Student: A tryptophan lies in the site this nanobody covers on a bacterial methylated-DNA--[protein]-cysteine S-methyltransferase.

Target sequence: MTDFSEEVYATVQRIPRGRIINYGGVAALVGNPRAARGVGYALSHLPSGTDVPWWRVVNRRGGISTSRFTGTAQTQRAILESEGVEFDDLGHASFERFGWDPYAA

Starting nanobody: QVQLVESGGGLVQAGGSLRLSCAASGYISSIIFTGWYRQAPGKERELVAGIQVANGETYYADSVKGRFTISRDNAKNTVYLQMNSLKPEDTAVYYCAAIVTGLGLRDYWGQGTQVTVSS

The predicted pose of the binder on its target:
């Protein structure tokens, strides 16, 4: 497990229930704003026994990056909906409504 | 590799109860989430209930809240779905699925168990 991955996990752990951020947003928070793909890699290689809320990270459009018909994609959407997140007809959640602002007091 | 075996389905009258079981074997230490999904004929498969392995946090579809309870027995590596106050619209094939980490996030599925609720 790399220092970058540990920083990603610690950052994602801070995302509150019912809030979302995109991969690039996580990359920026860990100090490497061009590493969105690295965030995706870290979140697909979670350590065993993890409680990191991986489902709260979405793509730039507020959509789920995996195929929407896989169990993983269906689970991600369902968990977010159970947390109060809403998706439009294109499968996108609004960052204006549901985005996490880590700098808000 | 993870194998999942469902049991406990069957025919039950409306208002009745069933308890489904999902026993996991293989590389079970890599499971991070287990869920129950259902699919009625002609309908899309939907997540009914799920549980995060590490902390036991649970998730429910609105249509089953207050009637269904998911739980996990860590010693047996088994996840249960207690289904109470069953309605004819709960009739479906119920599938257990696990999300596994390691070489990317992957999902493994059981073969399904039929639940039929008669009026």
């Amino acid at each position: 497990m790399t220092d970058f991955s540990e920083e990603v996990y610690a950052t994602v752990q801070r995302i509150p229930r019912g809030r979302i951020i995109n991969y690039g947003g996580v990359a920026a928070l860990v100090g490497n704003p061009r590493a969105a793909r690295g965030v995706g890699y870290a979140l697909s290689h979670l350590p065993s026994g993890t409680d990191v809320p991986w489902w709260r990270v979405v793509n730039r459009r507020g959509g789920i990056s995996t195929s929407r018909f896989t169990g993983t994609a269906q689970t991600q959407r369902a968990i977010l909906e159970s947390e109060g997140v809403e998706f439009d007809d294109l499968g996108h959640a609004s960052f204006e409504r549901f985005g996490w602002d880590p700098y808000a007091a | 590799q993870v194998q999942l075996v469902e049991s406990g389905g069957g025919l039950v009258q409306a208002g009745g109860s069933l308890r489904l079981s999902c026993a996991a074997s293989g590389y079970i230490s890599s499971i991070i989430f287990t869920g129950w999904y259902r699919q009625a004929p002609g309908k899309e498969r939907e997540l009914v209930a799920g549980i995060q392995v590490a902390n036991g946090e649970t998730y429910y579809a609105d249509s089953v809240k207050g009637r269904f309870t998911i739980s996990r027995d860590n010693a047996k590596n088994t996840v249960y779905l207690q289904m109470n106050s069953l309605k004819p619209e709960d009739t479906a094939v119920y599938y257990c699925a696990a999300i596994v980490t390691g070489l990317g996030l992957r999902d493994y599925w059981g073969q399904g168990t039929q639940v039929t609720v008669s009026s």

What meets that tryptophan?

Tutor: Binder Ile32, Ile99 and Leu105 gather around it, at target position 54. All structures and binding outcomes here come from computed models of the complex, not measurements.

Student: What does S29H/N55V/G104R do to the nanobody?

Tutor: Predicted binding is reduced. In CDR3, Gly104 shares a backbone hydrogen bond with target Ser44, whereas arginine only grazes that area. Positions 29 and 55 stay peripheral. The start remains the working design.

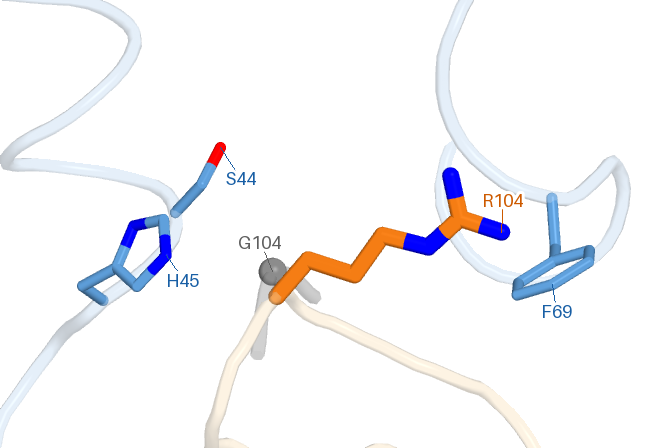
G104R near target Ser44, His45 and Phe69, with the old side chain gray, the new orange and the target blue. The close-ups each come from a single predicted structure, whose polar contacts are dashed; the text follows the consensus of the predictions, so the two can differ.

Student: And S29T/I32T/G104S?

Tutor: The modelled interaction gets much weaker. Thr29 gains a hydrogen bond to target Ser48, but Thr32 loses isoleucine's close fit against target Thr50 and Trp54. Position 104 again gives up its backbone bond.

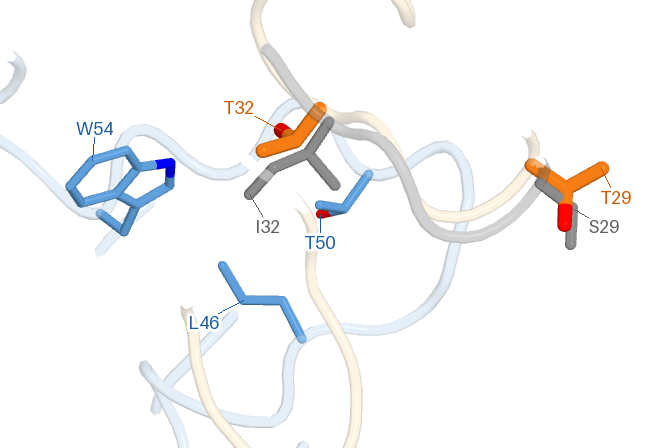
I32T and S29T with target Leu46, Thr50 and Trp54.

Student: What about S30A/G102T/G104E?

Tutor: This is expected to be a much weaker binder. Glu104 leans on target His45 instead of bonding to Ser44, while Ala30 and Thr102 make little contact. Each variant so far replaces Gly104, suggesting that glycine's flexibility suits this loop.

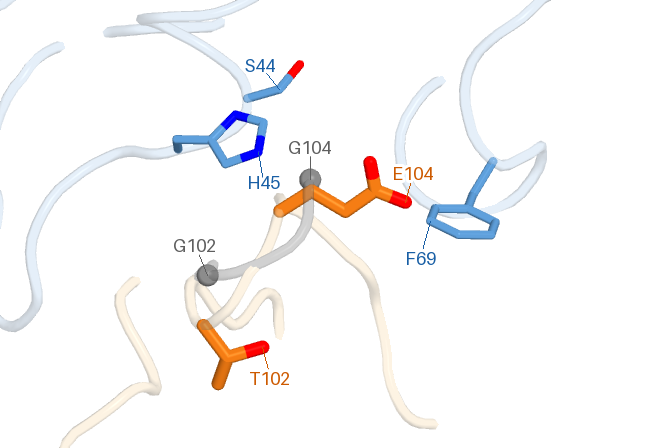
G104E and G102T with target Ser44, His45 and Phe69.

Student: How does Q52V/G102R/D107Q fare?

Tutor: Predicted binding is improved, making this the working design. In CDR2, Val52 trades a hydrogen bond to target Asp51 for packing and still meets Trp55. Gln107 bonds to target Thr75 rather than Gly71, and framework Tyr37 engages that helix more closely. Arg102 has no lasting contact. The gains apparently outweigh Gly104 losing its bond.

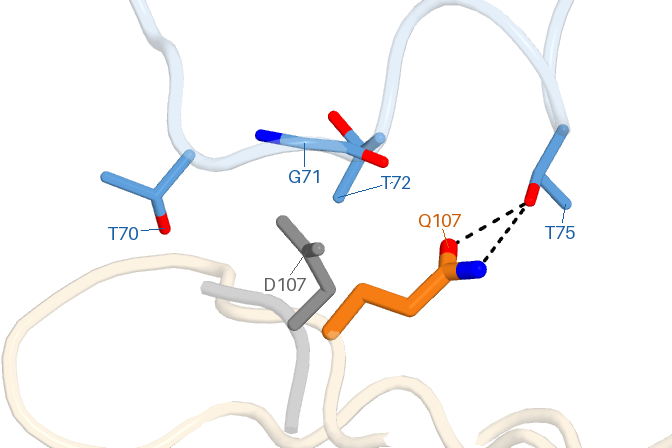
D107Q with target Gly71, Thr72 and Thr75.

Student: What follows from N55G/G104N/L105D?

Tutor: The modelled interaction gets weaker. Leu105 nestles against target Ser44, Leu46 and Trp54; aspartate abandons that patch, probably because charge suits it poorly. Gly55 also loses contact with target Asp51, while Asn104 stays marginal.

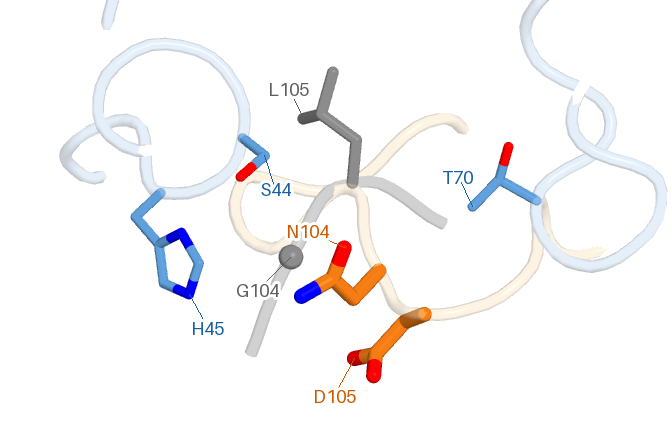
L105D and G104N near target Ser44, His45 and Thr70, with the old binder overlaid on the new pose.

Student: And S29F/L103E/R106K?

Tutor: It is expected to be a stronger binder and becomes the working design. These positions only skim the target before and after, so the contacts don't explain the gain.

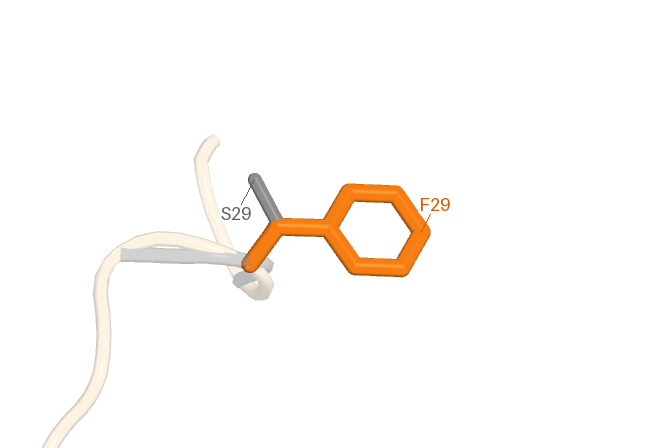
S29F, with no target residue near enough to draw.

Student: What happens with F29S/S30L/Y59F?

Tutor: The modelled interaction gets stronger, and these changes carry forward. In CDR2, Phe59 loses tyrosine's hydrogen bond to target Glu83 but keeps its ring against Arg17, Trp55 and Ile79. Binder Glu57 adds a salt bridge to target Arg56, and binder Gly104 regains its bond; both may help. Restored Ser29 and new Leu30 remain peripheral.

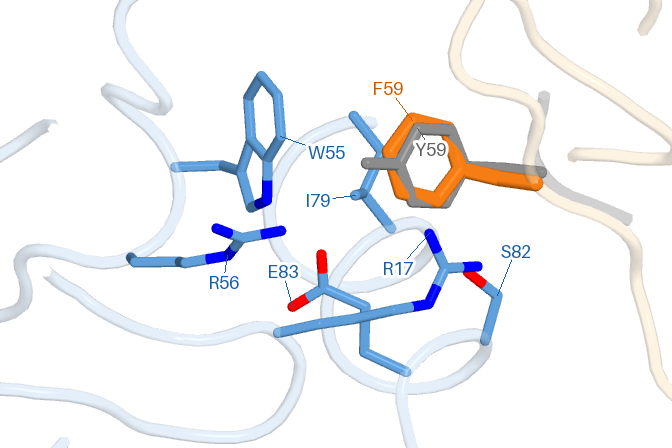
Y59F with target Arg17, Trp55, Arg56, Ile79 and Glu83.

Student: How about N55R/T101W/L105I?

Tutor: Predicted binding is greatly reduced. No reliable arrangement of the complex emerges, so the new contacts are unknown. Thr101 normally bonds to the backbone of target Leu46, where tryptophan may be too bulky.

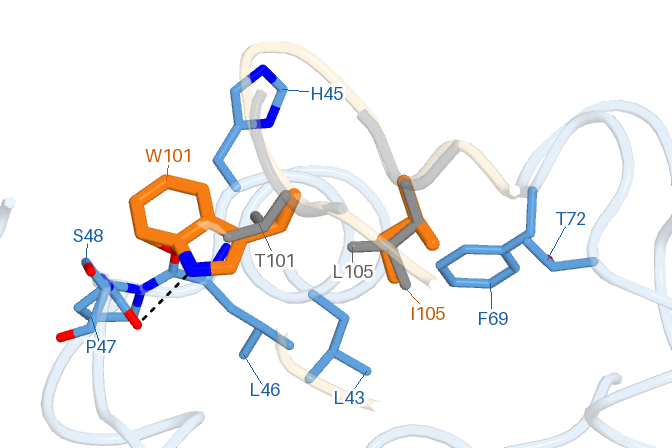
T101W and L105I with target Leu46, Pro47 and Phe69.

Student: And V52T/I99L/L105M?

Tutor: The modelled interaction gets much weaker. Thr52 loses packing against target Asp51, Leu99 against target Thr75, and Met105 against target Leu46. These are conservative changes, so precise shape seems to matter.

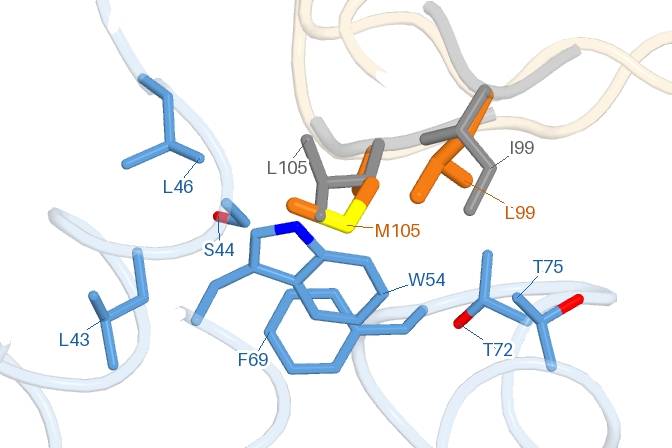
L105M and I99L with target Leu46, Trp54 and Thr75.

Student: What does L30D/A54Y/F59W do?

Tutor: It sharply reduces predicted binding. Trp59 rests on target Ser82, leaving the patch phenylalanine covers, perhaps because the larger ring cannot fit. Asp30 gains a hydrogen bond to target Ser48 and Tyr54 still meets target Asp51, but binder Glu57 loses its bridge to target Arg56.

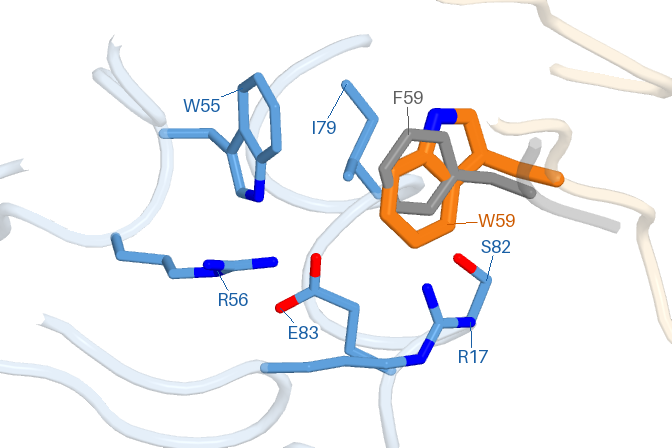
F59W with target Arg17, Trp55, Ile79 and Ser82.

Student: What about F33L/A54L/N55L?

Tutor: A much weaker binder is expected. In CDR1, Leu33 shifts from target Thr75 toward Trp55, keeping Ile79. Leu54 spreads across target Gly49 to Asp51, and Leu55 stays against that aspartate. Crowding a carboxylate with greasy groups may be costly, though the contacts give no clear cause.

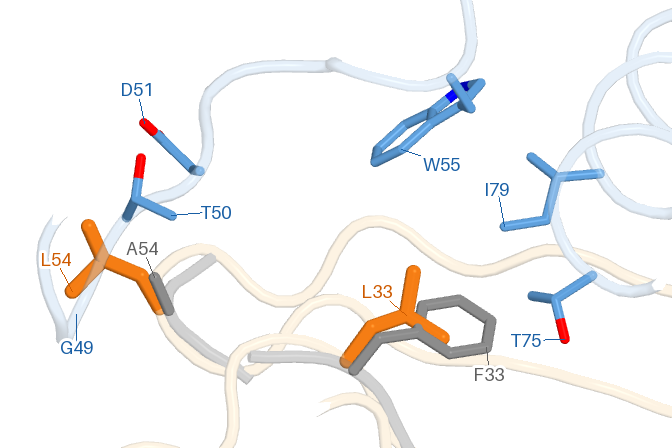
A54L and F33L with target Asp51, Trp55, Thr75 and Ile79.

Student: And I32L/F59N/L105I?

Tutor: Predicted binding is greatly reduced. Asn59 hydrogen-bonds to target Arg17 and Ser82, probably a poor exchange for the ring's broad packing. Ile105 loses target Leu46 and reaches Thr72, while binder Leu32 picks up that leucine.

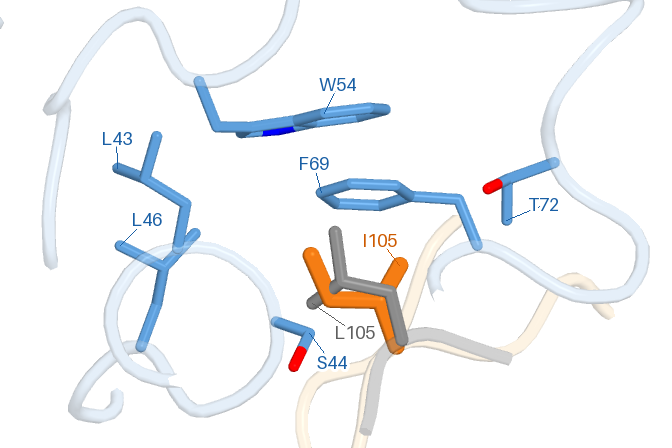
L105I with target Leu46, Trp54, Phe69 and Thr72.

Student: How does F33Y/T101S/L105T compare?

Tutor: The modelled interaction gets weaker. Tyr33 keeps phenylalanine's contacts, but Ser101 loses the bond to target Leu46. Thr105 leaves target Leu46 and Trp54 for Arg68 and Gly71, plausibly being too small and polar for leucine's place.

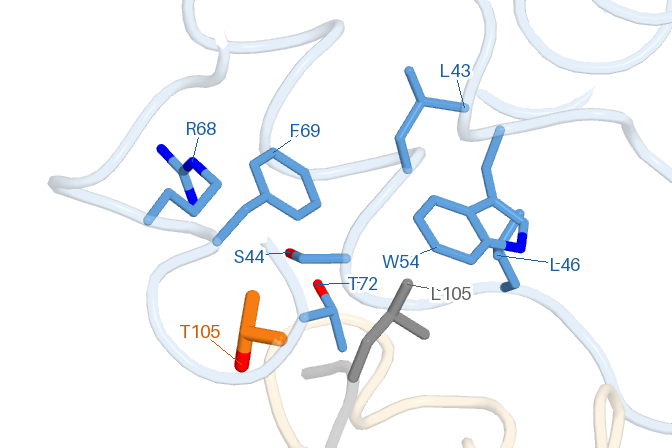
L105T with target Leu46, Trp54, Arg68 and Phe69.

Student: What comes of F33W/V52M/L105F?

Tutor: It is expected to be a far weaker binder. The larger side chains keep their neighbors, but Phe105 loses the backbone bond to target Ser44, and binder Phe59 slips off target Arg17 and Glu83. Extra bulk may disturb how the nanobody sits.

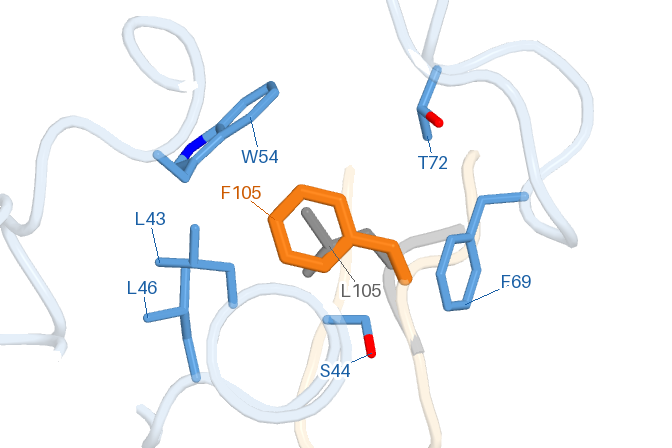
L105F with target Ser44, Leu46, Trp54 and Phe69.

Student: And V52Y/N55D/E57L?

Tutor: Predicted binding is heavily reduced. Tyr52 adds contacts, including a hydrogen bond to target Trp54. However, Leu57 forfeits the salt bridges to target Arg17 and Arg56, and Asp55 puts negative charge beside target Asp51. Electrostatics is a plausible cause.

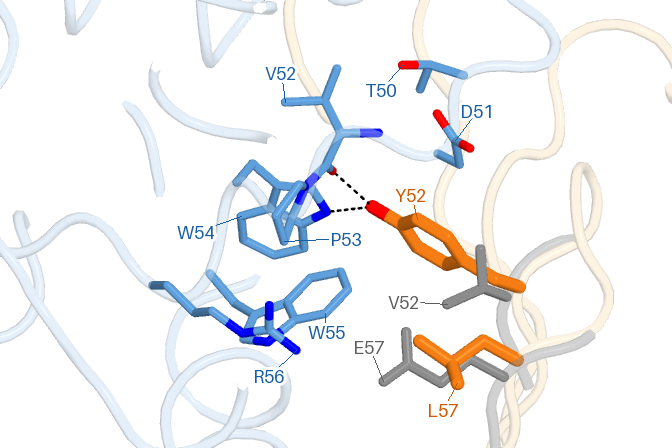
V52Y and E57L with target Asp51, Trp54, Trp55 and Arg56.

Student: What about I32G/V52T/G104F?

Tutor: The modelled interaction gets much weaker. Thr52 bonds to target Asp51, and Phe104 keeps the backbone bond to target Ser44, but binder Leu105 loses its own. Gly32 gives up target Thr50, and binder Tyr37 loosens against target Gln74 and Thr75. Preserving the bond at 104 is apparently not enough.

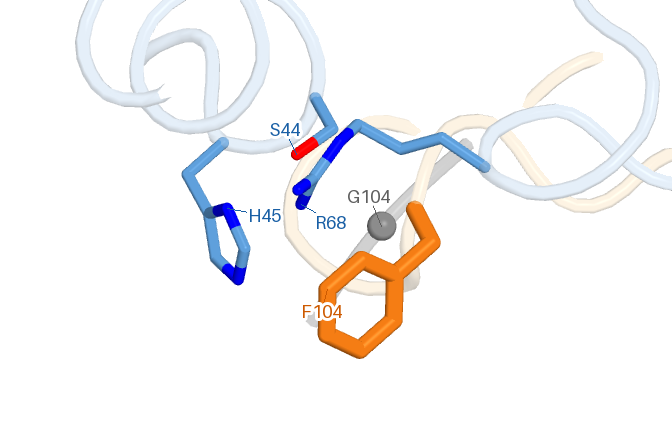
G104F with target Ser44, His45 and Arg68.

Student: Which design comes out best?

Tutor: The working design carrying S30L/Q52V/Y59F/G102R/L103E/R106K/D107Q, whose predicted binding is greatly improved over the start.

Its sequence: QVQLVESGGGLVQAGGSLRLSCAASGYISLIIFTGWYRQAPGKERELVAGIVVANGETFYADSVKGRFTISRDNAKNTVYLQMNSLKPEDTAVYYCAAIVTREGLKQYWGQGTQVTVSS

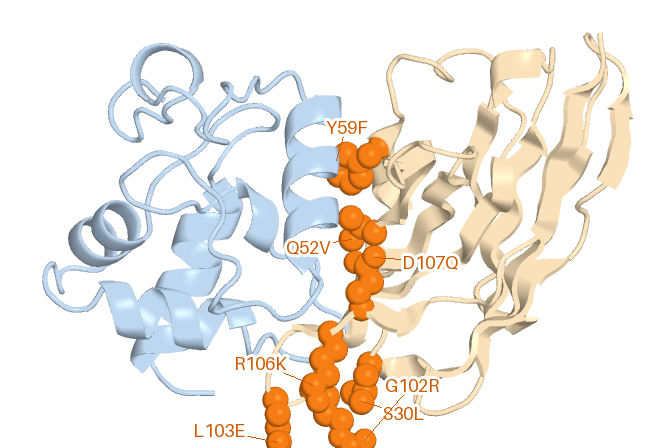
The final complex, with the target pale blue, the binder pale orange and side chains differing from the start as orange spheres.

Student: So what does this target want from a binder?

Tutor: The changes come in groups, so individual preferences are inferences. The predictions favor closely fitted hydrophobic side chains: binder Ile99 and Leu105 against target Trp54, binder Val52 and Phe59 against target Trp55, binder Phe33 on target Thr75 and Ile79, and binder Ile32 on target Thr50.

Around these they favor polar anchors: Glu57 pairing with target Arg17 and Arg56, Tyr37 and Gln107 bonding to target Thr75, Thr101 bonding to target Leu46, and a flexible Gly104 beside target Ser44.

They argue against replacing binder Gly104 or Leu105, enlarging or removing the ring at 59, and placing negative charge beside target Asp51. Extra contacts are a poor trade when they disturb the existing fit.